# Fitting a nanobody to a HicB-like antitoxin

The surface this nanobody covers is a helix, mixing charged and hydrophobic side chains, together with a neighbouring strand and loops. It belongs to a HicB-like antitoxin domain-containing protein from Ignavibacteria. Every structure and binding effect here, however plausible, is a prediction rather than a measurement.

Target sequence: MNDYLIVIEKTKTGFSAFSPDFPGCIATGKTKKDVERKINDALEFHIEGLKLEGESIPSPRSYSIYKKLSNEKRKTRVV

Starting nanobody: QVQLQESGGGLVQAGGSLRLSCAASGSTSSIRIMGWYRQAPGKEREFVAGIWRRGLTNYADSVKGRFTISRDNAKNTVYLQMNSLKPEDTAVYYCAVDTKDGTGPGSGYGFPLHYWGQGTQVTVSS

Modelled complex:
């Protein structure tokens, strides 16, 4: 089993989730737990369908990082 | 390009039934998944049901056991049989398809939404 990135976003009415490795595979829900279950179901449905049709399954190609960004002004460096 | 034409919406009392149809035309050989979404006023569009060409199906929890999706591949047509309708099923129902060459953000539950119908209103009175 490959590990696929799932991205969960807050929306005005709840949450949405998607996987960048499966374009168009998204879910919405009122809670994070609800949307996690739904996106898992969507991924399984997509993967099962691809297998049944004899098509290739996308490899995981997405990763995430968190980066701290500074508000400090840049200083000119003297060579 | 794919064109979608929906039909079968209407007004029905709670406990009643409706059958939606959606015919695809144009470049239909690339269609893999056909499905239904719905949007009630003030809510986000949500997945209802989807079906792969070879018959694999998926349903939203809220409709399992009451709705049945099917498709006729020779006619490139998908159907949604809606039984035991509830007032909370009131929404505009959209047909959508996934194609082999389509990409982009989808509408949920595992297929891209490159092609949408215009929607058909389903109203369930109590």
């Amino acid at each position: 089993m490959n590990d696929y990135l799932i991205v969960i976003e807050k929306t005005k009415t709840g949450f949405s989730a998607f996987s960048p490795d499966f374009p168009g595979c998204i879910a919405t829900g009122k809670t994070k737990k609800d949307v996690e279950r739904k996106i898992n179901d969507a991924l399984e449905f997509h993967i099962e369908g691809l297998k049944l049709e004899g098509e290739s399954i996308p490899s995981p190609r997405s990763y995430s990082i968190y980066k701290k960004l500074s508000n400090e002004k840049r200083k000119t460096r003297v060579v | 390009q794919v064109q979608l034409q929906e039909s079968g919406g209407g007004l029905v009392q709670a406990g009643g039934s409706l059958r939606l149809s959606c015919a695809a035309s144009g470049s239909t050989s690339s269609i893999r998944i056909m499905g239904w979404y719905r949007q009630a006023p003030g809510k986000e569009r949500e997945f209802v049901a989807g079906i792969w060409r070879r018959g694999l199906t998926n349903y939203a929890d809220s409709v399992k056991g009451r709705f049945t999706i099917s498709r006729d591949n020779a006619k490139n047509t998908v159907y949604l049989q809606m039984n035991s309708l509830k007032p909370e099923d009131t929404a505009v129902y959209y047909c959508a398809v996934d194609t082999k060459d389509g990409t982009g953000p989808g509408s949920g539950y595992g297929f891209p939404l490159h092609y949408w119908g215009q929607g058909t209103q389903v109203t369930v009175s109590s």

Numbering is sequential along each chain, not by an antibody scheme. Substitutions are always in the binder, and each variant is compared with the parent sequence, the best design up to that point.

## R54A

Problem: How would R54A change the binder's predicted engagement with the target?

Solution: It leaves predicted engagement about the same, so the parent sequence stays. In CDR2, R54 lies against target L52 and E53 and hydrogen-bonds to the L52 backbone. Alanine gives this up but keeps the bond from its own backbone to target E53, while binder L56 reaches target L52. The long side chain appears dispensable.

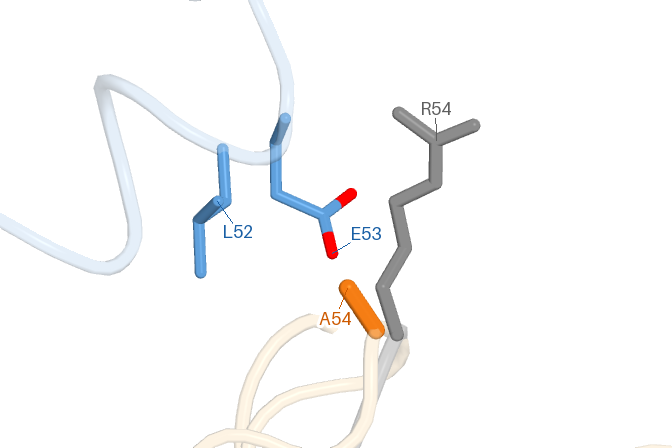
R54A beside target L52 and E53, with the old side chain gray, the new one orange and target residues blue. The close-ups each come from a single predicted structure, whose polar contacts are dashed; the text counts only contacts that most of the models share.

## R54K, G104P and G108Y

Problem: True or false: R54K, G104P and G108Y together weaken predicted binding.

Solution: False; predicted binding barely shifts, and the parent sequence stays. Lysine keeps arginine's contacts except the hydrogen bond to target L52. The binder settles differently, and in CDR3, P104 loses glycine's faint touch on target G24 while Y108 moves from near target I26 and A27 onto P20.

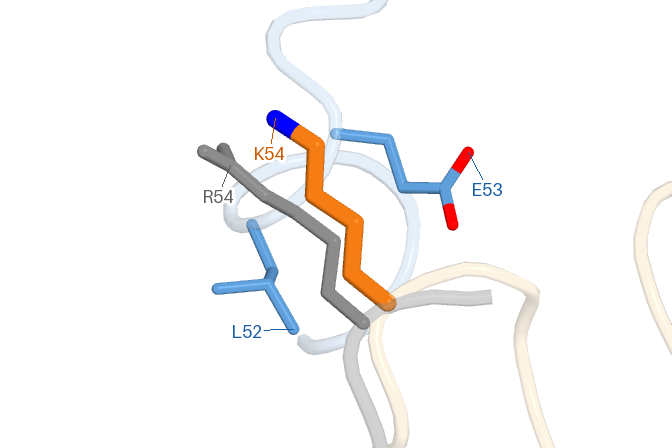
R54K beside target L52 and E53.

## S107K, G110R and P112I

Problem: Is S107K with G110R and P112I a predicted upgrade over the parent sequence?

Solution: No, it's a sideways move in the model and is not kept. The binder repositions, with R110 forming a salt bridge to target E9 and resting on F18, and I112 trading target G24 for I26. Position 107 stays unengaged. These new CDR3 contacts may merely replace the old ones.

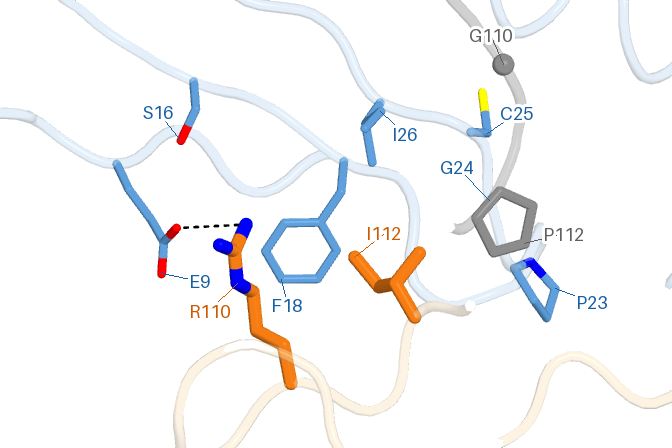
G110R and P112I near target E9, F18, G24 and I26, with the old binder laid onto the new pose.

## R32N

Problem: Would the R32N variant be expected to bind weaker than the parent sequence, or stronger?

Solution: Weaker, most likely, so it is dropped. R32 in CDR1 forms a salt bridge with target E55, whereas the shorter, neutral asparagine makes no lasting contact. Binder K100 takes over the bridge, apparently without replacing all that arginine provides.

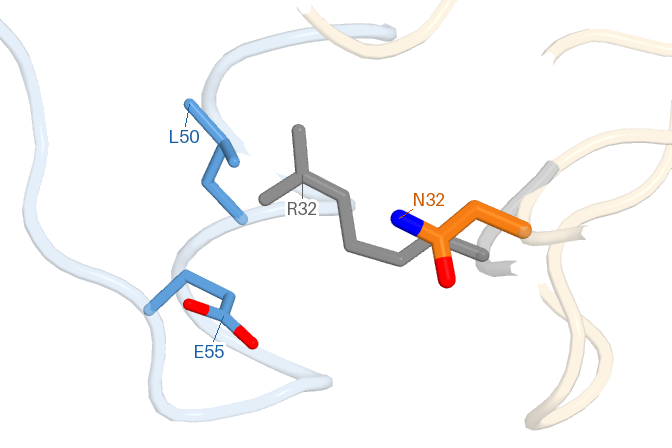
R32N beside target L50 and E55.

## R32H, G106F and G108Y

Problem: How would R32H, G106F and G108Y change predicted engagement?

Solution: They weaken it in the model and are discarded. Histidine only grazes target E55, leaving the bridge to binder K100 again. Neither new CDR3 ring finds a hold, though the glycines brushed the area around target I26. Losing R32 is a plausible cause, but it is not isolated here.

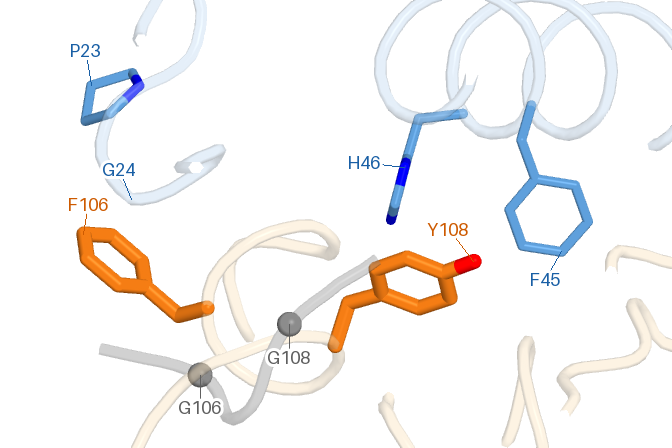
G108Y and G106F with target P23, G24, F45 and H46, the old binder laid onto the new pose.

## R54K, P105D and G106S

Problem: True or false: R54K, P105D and G106S make a weaker predicted binder.

Solution: False, it is predicted to be stronger and becomes the parent sequence. K54 still lies against target L52 and E53, minus the hydrogen bond to L52, and the backbone of binder R53 gains a bond to target E53. Neither D105 nor S106 holds the target steadily. They may alter the shape of CDR3, but no single substitution can take the credit.

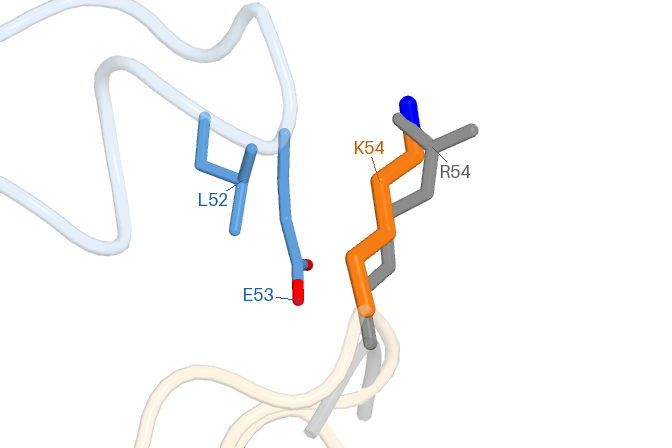
R54K with target L52 and E53.

## G104P and G108Y

Problem: Is G104P with G108Y a predicted upgrade over the parent sequence?

Solution: No, the prediction is roughly level, and the pair is not kept. Both glycines are unengaged in this parent. Proline now rests on target P23 and G24, and tyrosine skims G24 and I26, yet the added contact brings no clear benefit.

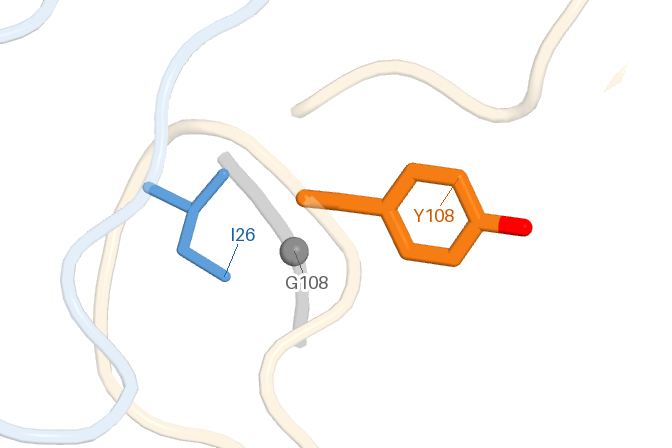
G108Y beside target I26.

## D105P and G108Y

Problem: Would the variant with D105P and G108Y be expected to bind weaker, or stronger?

Solution: Weaker, most likely, so the parent sequence stays. Neither position engages the target before or after, but binder R32 loses its salt bridge to target E55. Any effect of restoring proline or adding tyrosine is therefore probably indirect.

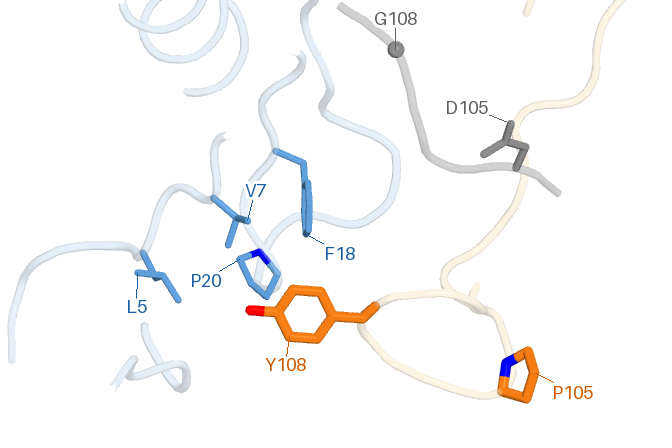
G108Y and D105P with target L5, V7, F18 and P20, the old binder laid onto the new pose.

## G50N, S107R and G108M

Problem: How would G50N, S107R and G108M change predicted engagement?

Solution: They greatly weaken it in the model and are discarded. Binder G50 in CDR2 sits just at the edge of target F45, while positions 107 and 108 are unengaged. Asparagine might crowd that phenylalanine, but the variant cannot be placed reliably on the target, so the cause stays open.

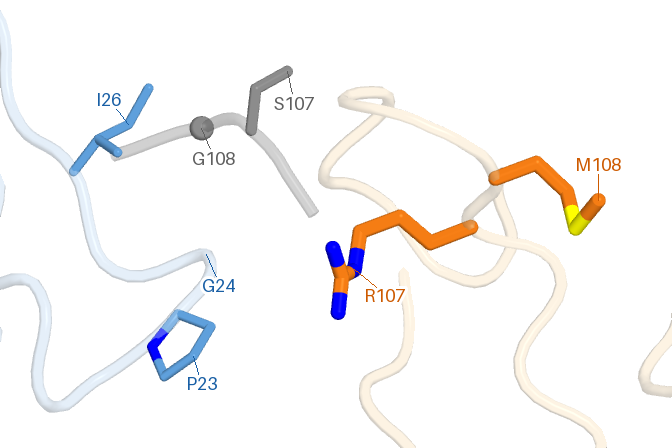
S107R and G108M near target P23, G24 and I26, with the variant laid onto the earlier design's pose.

## K54R and G108P

Problem: True or false: K54R and G108P make a weaker predicted binder.

Solution: True, predicted binding falls, and both are dropped. Arginine regains its hydrogen bond to the backbone of target L52, but P108 finds no partner and binder R32 loses its bridge to target E55. Proline may constrain CDR3 unhelpfully, though the two effects are not separated.

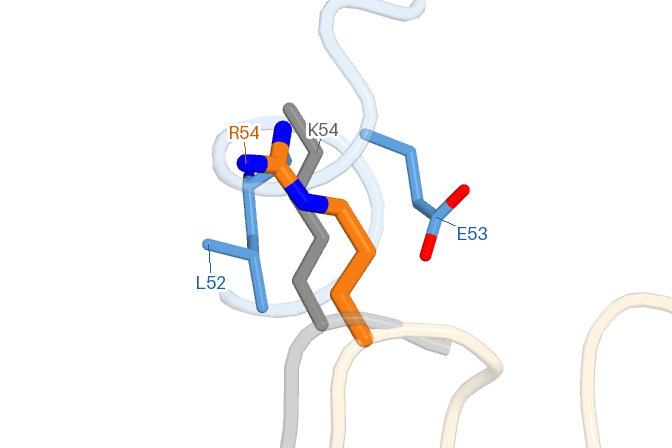
K54R beside target L52 and E53.

## K54F and P112R

Problem: Is K54F with P112R a predicted upgrade over the parent sequence?

Solution: No, it's a large predicted downgrade and is not kept. R112 abandons proline's seat on target G24 and H46 for a salt bridge with E9 and contact with F18 and I26. The binder moves, and F54 retains only its packing against target E53. Binder positions 53 and 54 both lose their backbone bonds to that glutamate, which the new bridge seems unable to repay.

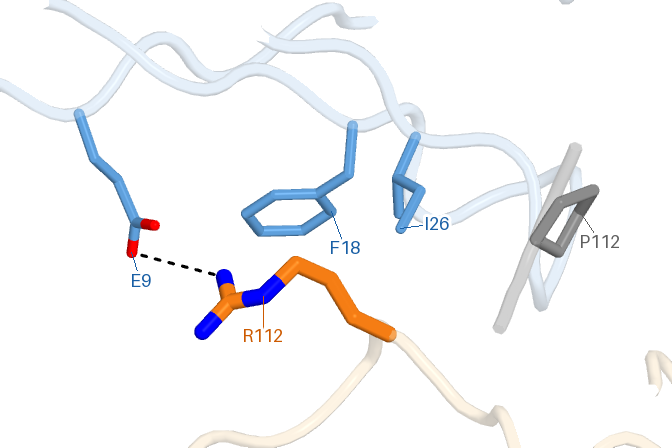
P112R near target E9, F18 and I26, with the old binder laid onto the new pose.

## R32T

Problem: Would the R32T variant be expected to bind weaker, or stronger?

Solution: Much weaker, most likely, so R32 stays. Threonine loses the salt bridge to target E55 and makes no lasting contact, and binder K100 again steps in. As with asparagine, a short neutral side chain seems a poor replacement for arginine's reach and charge.

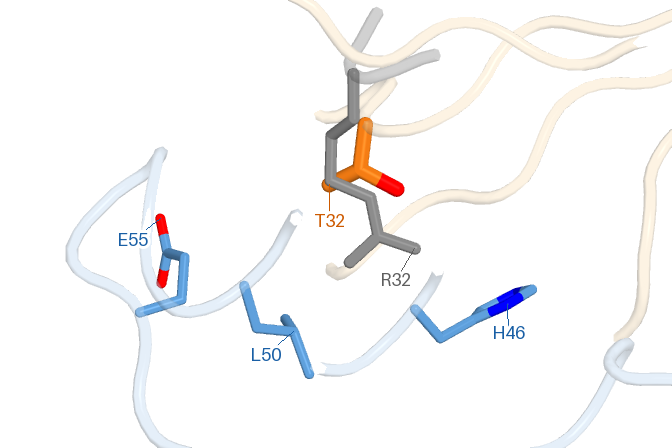
R32T with target H46, L50 and E55.

## R53K and N58R

Problem: How would R53K and N58R change predicted engagement?

Solution: They weaken it in the model and are dropped. Binder R53 forms salt bridges with target E53 and E55, whereas lysine, despite its equal charge, keeps only the backbone bond to E53. Also in CDR2, R58 stays against target F45 but shifts asparagine's hydrogen bond with target D41 to that residue's backbone. Either change could account for the loss.

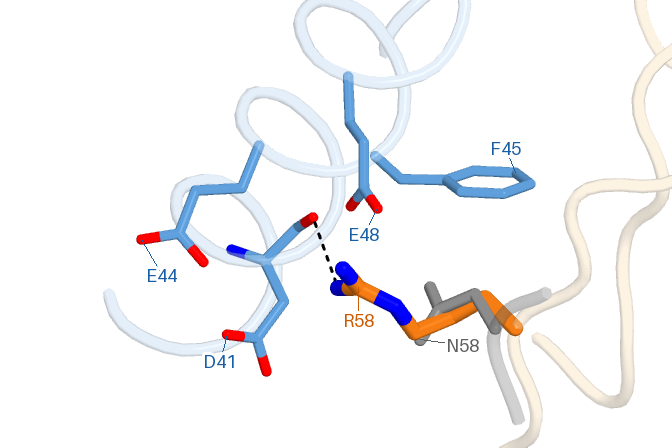
N58R with target D41, E44, F45 and E48.

## G104P and L113V

Problem: True or false: G104P and L113V make a weaker predicted binder.

Solution: False, predicted binding strengthens, and this becomes the parent sequence. P104 settles on target P23 and G24, where glycine had no hold. Position 113 stays unengaged, yet binder Y109 now leans on target D41 and hydrogen-bonds to it. Together the substitutions may seat CDR3 better.

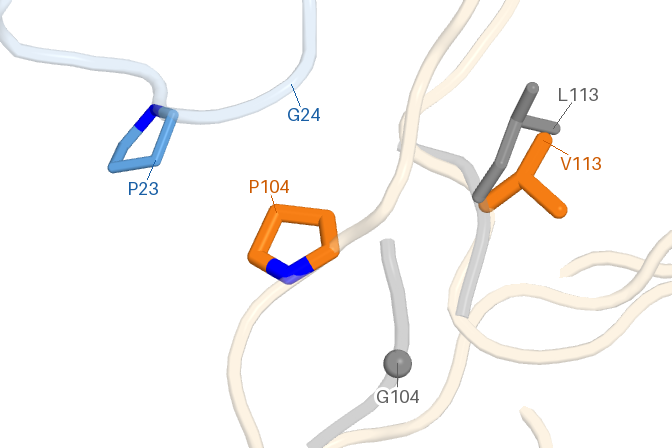
G104P and L113V with target P23 and G24, the old binder laid onto the new pose.

## G108Y

Problem: Is G108Y alone a predicted upgrade over the parent sequence?

Solution: Yes, it's a predicted upgrade and is carried forward. Glycine brushes target I26 and A27, tyrosine only brushes G24 and I26, and binder Y109 loses its packing against target D41. These contacts do not explain the gain. The variant differs from the earlier G104P and G108Y variant only by L113V, which suggests that valine matters indirectly.

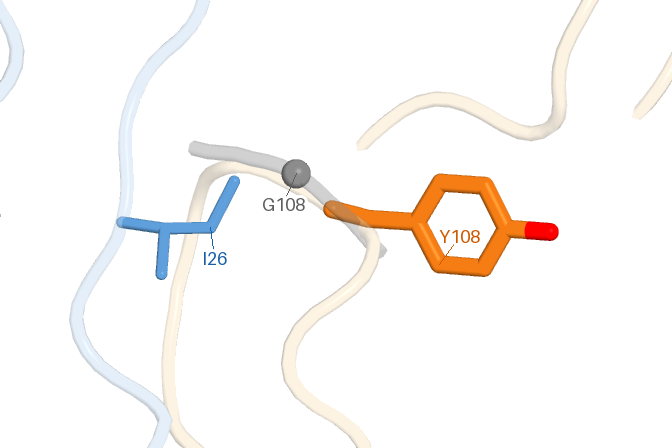
G108Y next to target I26.

## R32Q, I51V and P112S

Problem: Would the variant with R32Q, I51V and P112S be expected to bind weaker, or stronger?

Solution: Much weaker, most likely, so it is discarded. Serine keeps target G24 and hydrogen-bonds to H46, but gives up proline's packing against C25 and H46. V51, like isoleucine, only grazes target F45. Q32 lightly touches target L50 and E55, but R32 itself only skims H46 and L50 in this parent, so a lost salt bridge cannot be the explanation. The blame cannot be assigned to one substitution.

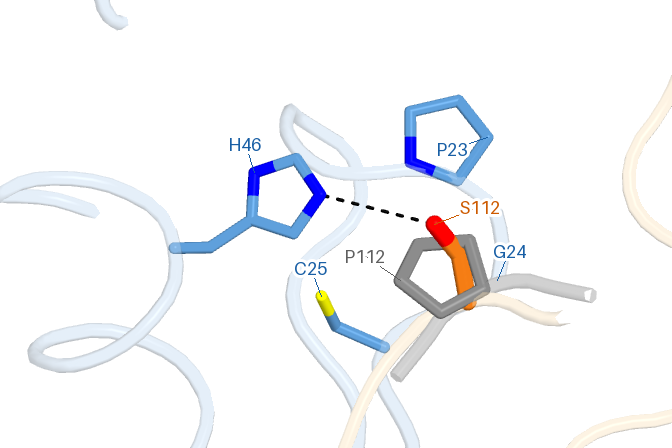
P112S with target P23, G24, C25 and H46.

## What this target wants from a binder

The best design carries R54K, G104P, P105D, G106S, G108Y and L113V. It is predicted to bind far better than the start, with a confidently modelled interface.

Final nanobody: QVQLQESGGGLVQAGGSLRLSCAASGSTSSIRIMGWYRQAPGKEREFVAGIWRKGLTNYADSVKGRFTISRDNAKNTVYLQMNSLKPEDTAVYYCAVDTKDGTPDSSYYGFPVHYWGQGTQVTVSS

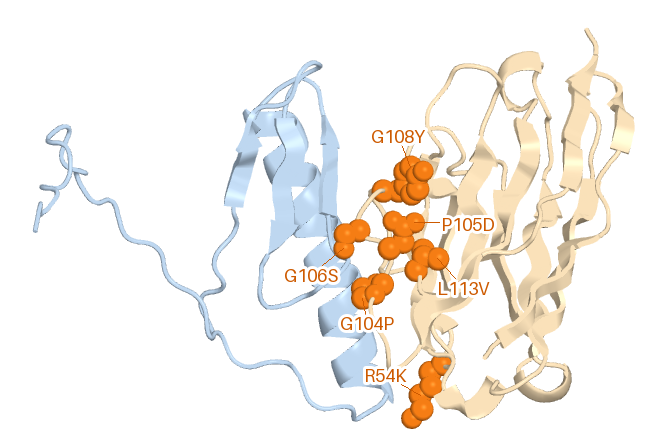
The whole final complex, with the target pale blue, the binder pale orange and side chains that differ from the start as orange spheres.

The predictions favor a hydrophobic cover for target F45, supplied by binder I33, W52, L56 and F111, with W52 extending along the helix to target H46, G49, L50 and E53. Polar partners border it: binder N58 and Y109 hydrogen-bond to target D41, and binder D61 pairs with target R37. Apart from position 58, these binder positions are not varied, so their roles rest on the modelled structure.

At target E53, the favored design uses the backbones of binder positions 53 and 54, and position 54 tolerates even alanine. Around target P23 to C25, it places compact prolines at binder positions 104 and 112, with S106 bonding to the backbone of target G24. Tyrosine at 108 is favored alongside P104 and V113.

The predictions argue against replacing binder R32: every variant that does so fares worse, even though its salt bridge is absent from the final model. They also give no reward to arginines that reach target E9 from a displaced pose, or to any variant that removes binder P112.